A phenylalanine near the tip of a proline-rich tail was the most distinctive residue of this site on the host attachment protein from Acetobacteraceae. The tail followed a short helical stretch and a pair of tryptophans, and it closed a target sequence that may be just one domain of the protein.

Target: MPKKRPVVWVAIADGEHARVVAPTAVRHQFATRIAIDSVTAHKRAAELGGDRPGRVFESATTARHAVVPKNDPHELAKRKFVSEVARTLNEHAQQNAFDRLVLVAPSRTLHDLREELGPQAAAKVVGMVAKDLTGVKDNELPPHLAEWWVPPPGEFP

Starting minibinder, 81 residues: MTIYEEVAKKVKKKKKVKDLKKYAEELAKKLKKALKKAKGKDSPEYQHAYNAVYIFLQRVKKFGSKGEEIREYMKSVWNEQ

Nothing here was measured in a binding experiment, and all structures and outcomes were computed by a prediction model. A script chose each swap and applied it to the working design, meaning the best design up to that point. At the outset this was the starting minibinder, which the model could not place on the target with confidence.

D42S, in the binder loop leading into helix 3, ranked lower than the starting design. Serine kept a small polar side chain there but gave up the negative charge. Neither version had a reliable position on the target, so no contact could account for the difference, and D42 stayed.

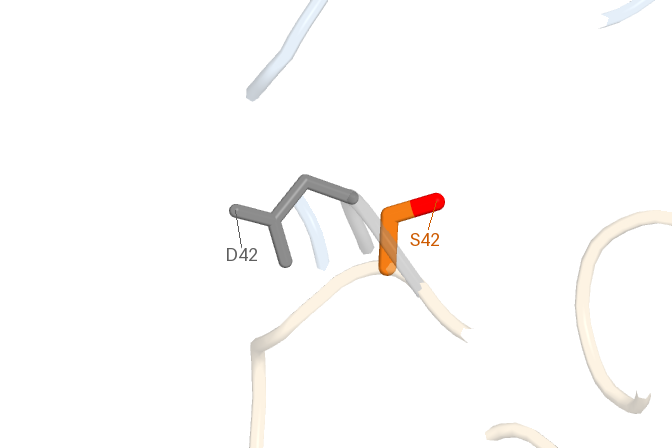
D42S, with no target residue near enough to be drawn; in the close-ups the old side chain is gray, the new one orange and target residues blue. Dashes in these pictures mark polar contacts in a single prediction; the text follows the consensus of the predictions, so the two can differ.

Y50L, in binder helix 3, was predicted to bind worse. The swap traded an aromatic ring and its hydroxyl for a smaller, branched hydrocarbon. Leucine generally suits a helix, but the placement of the binder remained uncertain, and the mutant was dropped.

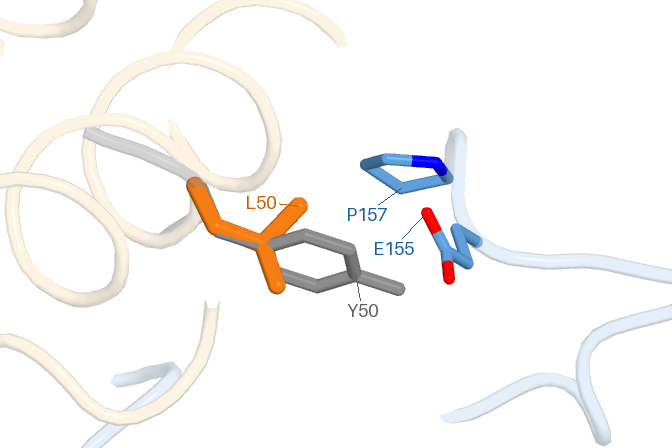
Y50L, shown with target residues E155 and P157.

With Y50K at the same position, the modelled interaction got weaker. Lysine put a flexible, positively charged chain where the flat ring had been. Again there was no trustworthy complex from which to read a cause, and the tyrosine was retained.

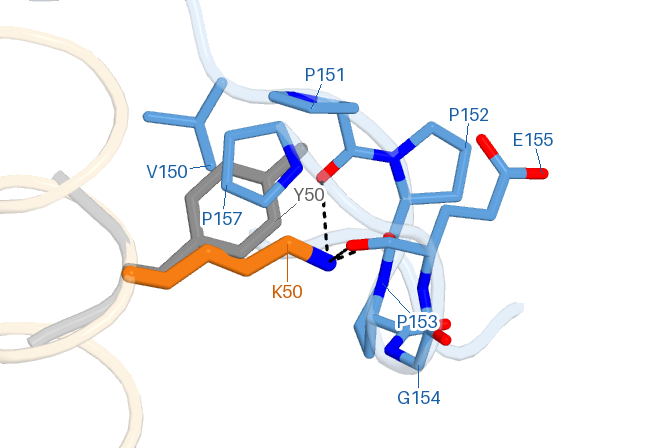
Y50K beside the target stretch from V150 to E155, along with P157.

L57Y, further along helix 3, ranked below the starting design. Tyrosine offered a broader surface and a possible hydrogen bond, yet the binder still found no definite place on the target. The swap was not kept.

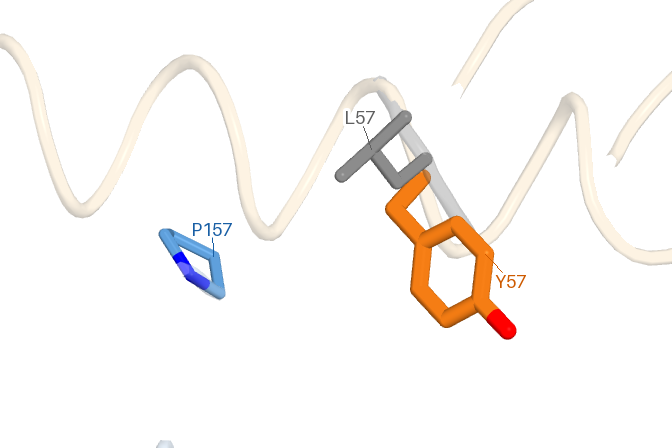
L57Y with target residue P157.

L57Q weakened the modelled interaction as well. Glutamine made a hydrophobic position polar, and the docking stayed too uncertain to interpret. Leucine had now outranked both an aromatic and an amide side chain here, and the starting sequence remained the working design.

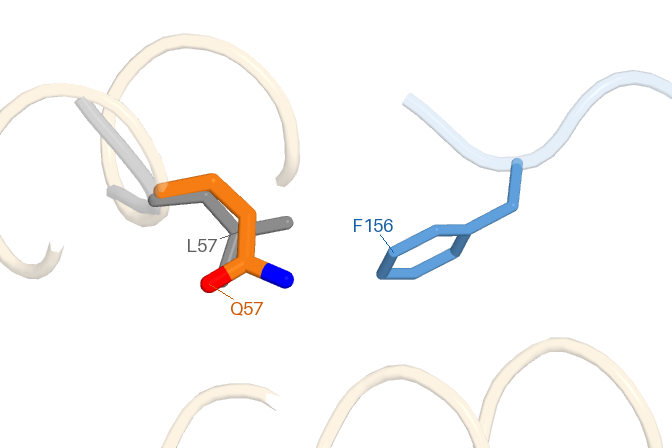
L57Q with target residue F156.

P44L, at the beginning of binder helix 3, was predicted to bind far better. The binder now took up a well-defined position, with L44 resting against target R100 and K124. Both are charged at the tip but have long hydrocarbon stems that a leucine can lie along. That added packing may explain the gain, although removing the rigid proline could also have let the start of the helix adjust to the target. This mutant became the working design.

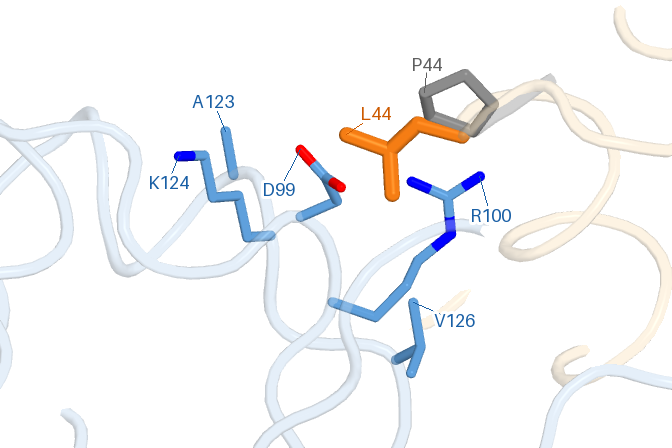
P44L among target residues D99, R100, A123, K124 and V126.

D42N ranked far lower than the new working design. Binder D42 had formed a hydrogen bond to target R100 through its backbone, and with asparagine the model could no longer settle on a complex. Asparagine has the same backbone and nearly the same shape, so that bond alone did not explain the result. The negative charge probably mattered, either by complementing the nearby arginine or by steadying the start of helix 3, which would also fit the earlier loss with serine. The aspartate was kept.

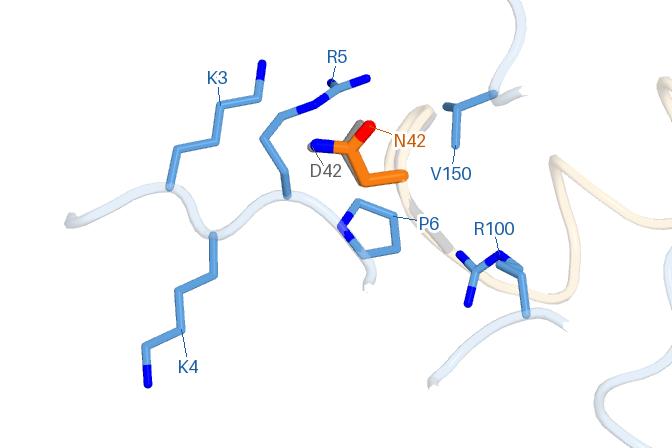
D42N with target residues K3, K4, R5, P6, R100 and V150.

K75L, in binder helix 4, made the modelled interaction much weaker. The lysine had lain against F156, the phenylalanine of the target's tail, and after the swap the binder had no dependable placement. Leucine might seem a natural partner for an aromatic ring, but lysine reaches further and can present both its stem and its positive charge to the ring. Losing that reach or charge was a plausible cause, and K75 stayed.

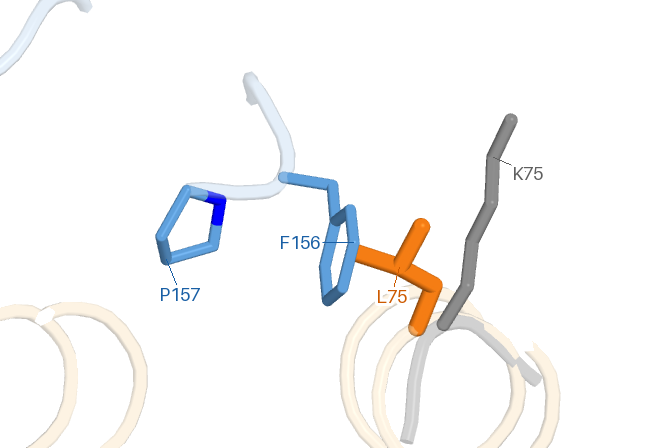
K75L with target residues F156 and P157.

E5Q, in binder helix 1, ranked far higher. The glutamate had leaned on target R114 and formed a salt bridge with it. With glutamine the binder shifted on the target, and Q5 hydrogen-bonded to target E147 instead. Binder Y4 moved too, giving up its packing with target V126 and G127 and its hydrogen bond to the backbone of M128, and settling against target A146 and E147. Binder D42 also gained contact with target P6.

A glutamate would be repelled by E147, whereas the neutral amide can donate a hydrogen bond to it. Removing the charge may therefore have released the binder from one arrangement and allowed a more favorable one, even at the cost of a salt bridge. The working design now carried P44L/E5Q.

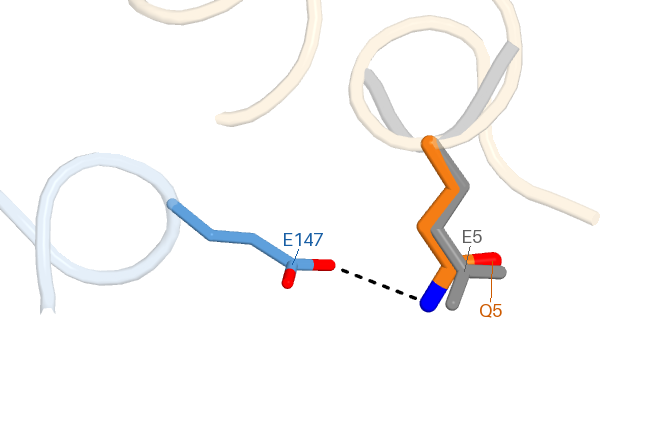
E5Q with target residue E147.

R71I, in binder helix 4, left predicted binding about the same. Arginine had only grazed target F156, and isoleucine did likewise, while binder T2 picked up a hydrogen bond to target E147. A position so marginal to the interface could apparently accept either a long charged side chain or a branched hydrophobic one. With no clear advantage, the swap was not carried forward.

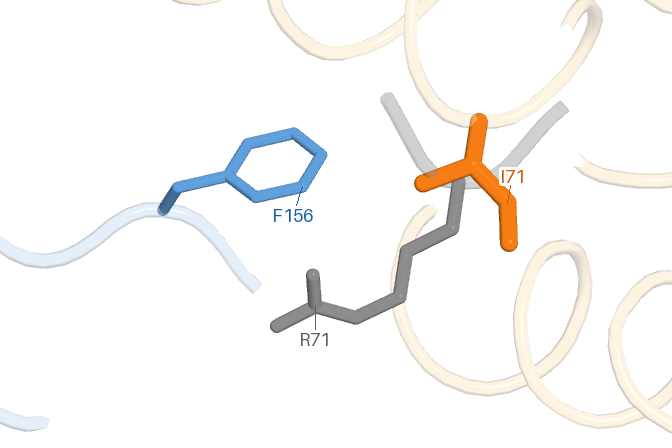
R71I with target residue F156.

The Y46R mutant, altered in helix 3, was predicted to bind far worse. Tyrosine had sat against target P151, whereas arginine made no lasting contact with the target. Hydrogen bonds appeared elsewhere, from binder T2 to target E147, binder Q47 to target R100 and binder N51 to target H28, but they did not rescue the design. Aromatic faces pair well with proline rings, and that fit seemed to be worth more than the added polar contacts. Y46 was retained.

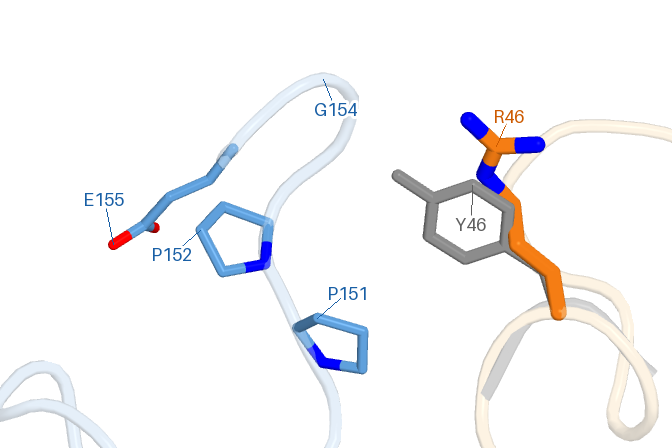
Y46R with target residues P151, P152, G154 and E155.

D42Y ranked far below the working design. The aspartate had touched target P6 and bonded through its backbone to target R100, while the tyrosine lay against target V150 and P153 instead. Meanwhile binder Y46 lost target P151, and binder Q47 lost its packing with target W149 and P151. The bulky ring appeared to win its own contacts at the expense of helix 3. Like serine and asparagine, it also removed the negative charge, and it too was discarded.

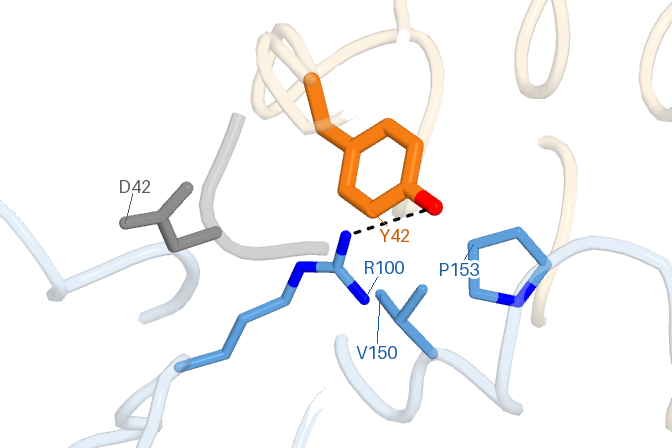
D42Y with target residues R100, V150 and P153.

After Q47A, in binder helix 3, the modelled interaction was far weaker. Glutamine had hydrogen-bonded to the backbone of target E147 while fitting against W148, W149 and P151. With alanine, the model lost any firm placement of the binder. A methyl group can neither make that bond nor span that surface, which suggested that both the length and the amide were useful, though this swap could not separate them. Q47 remained.

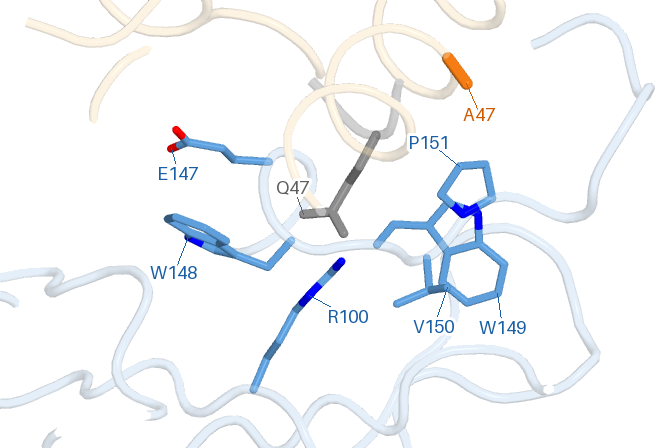
Q47A with target R100 and the target stretch from E147 to P151.

T2R, in the loop at the binder's N terminus, was predicted to bind much worse. Threonine had made only glancing contact with target E147, yet the mutant could not be docked reliably. The contacts did not explain so large a loss, particularly as arginine might be expected to suit a nearby glutamate. Threonine often caps the start of a helix, so a structural role was possible, and T2 was left in place.

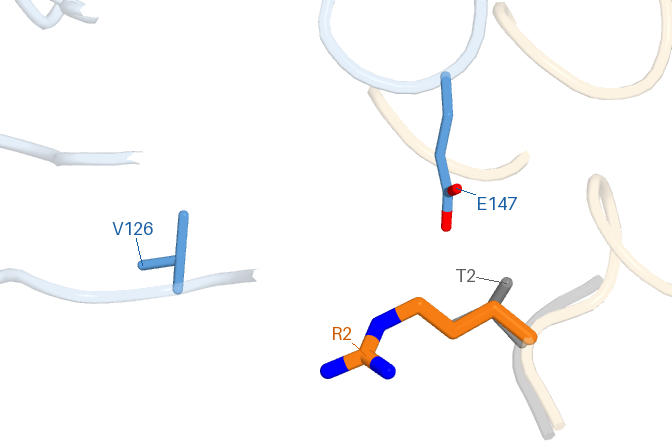
T2R with target residues V126 and E147.

Y4M, in binder helix 1, ranked much lower. Methionine touched the same target residues as tyrosine, A146 and E147. Elsewhere, binder H48 lost its contact with target W148, and binder R71 came to rest on target F156. The broad, rigid ring may have held the binder at an angle that a flexible chain could not maintain, even with the same partners. The swap was set aside.

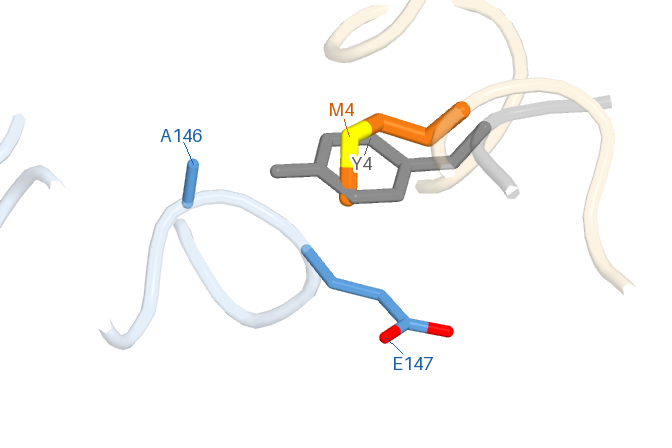
Y4M with target residues A146 and E147.

Y50N, in helix 3, greatly weakened the modelled interaction. In the working design, Y50 nestled among target P151, P152, F156 and P157, and with asparagine no well-defined complex remained. A short polar amide probably could not cover this cluster of rings. Leucine and lysine had also ranked lower here, albeit before the binder had a settled position, which was consistent with a preference for an aromatic side chain. The tyrosine stayed.

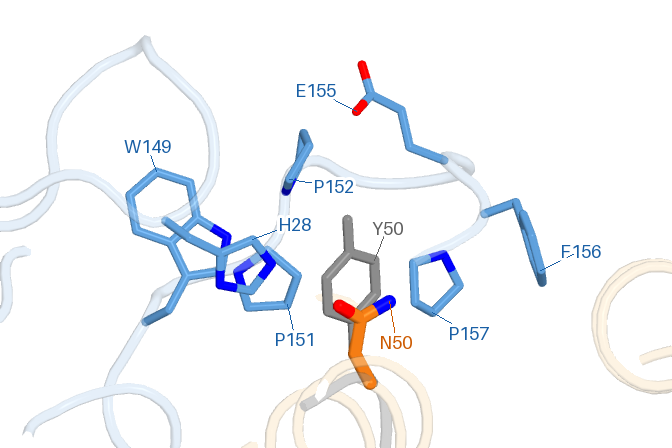
Y50N with target residues H28, W149, P151, P152, E155, F156 and P157.

The best design overall was E5Q/P44L, which ranked far higher than the start and had a confidently predicted interface.

Final sequence: MTIYQEVAKKVKKKKKVKDLKKYAEELAKKLKKALKKAKGKDSLEYQHAYNAVYIFLQRVKKFGSKGEEIREYMKSVWNEQ

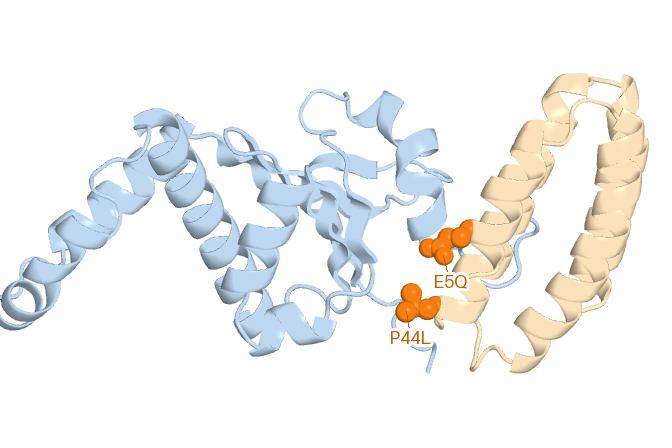
The whole final complex, with the target pale blue, the binder pale orange and the side chains changed by E5Q/P44L as orange spheres.

The predictions favored a binder that met the target's proline-rich tail with aromatic side chains, mainly from helix 3. Binder Y46 lay on target P151, and binder Y50 sat among the tail's prolines and F156, with the long K75 side chain also reaching that phenylalanine. Binder V53, Y54, L57 and W78 added packing around the tip of the tail. Closer to the target's helical stretch, the model favored amides that could bond to the backbone, at binder Q47 and N51, with H48 against target E147 and W148. Positions 48, 51, 53, 54 and 78 were never swapped, so their roles rested on modelled contacts alone.

Around this core, the predictions favored leucine at binder position 44 against target R100 and V126, tyrosine at 4 against target A146 and E147, and a neutral hydrogen-bonding glutamine at 5 facing E147. They also favored keeping aspartate at 42 and threonine at 2, while position 71 tolerated isoleucine. The choices they disfavored were proline at 44, glutamate at 5, uncharged replacements at 42, arginine at 2, shorter side chains at 47 or 75, and loss of the aromatic ring at 4, 46 or 50.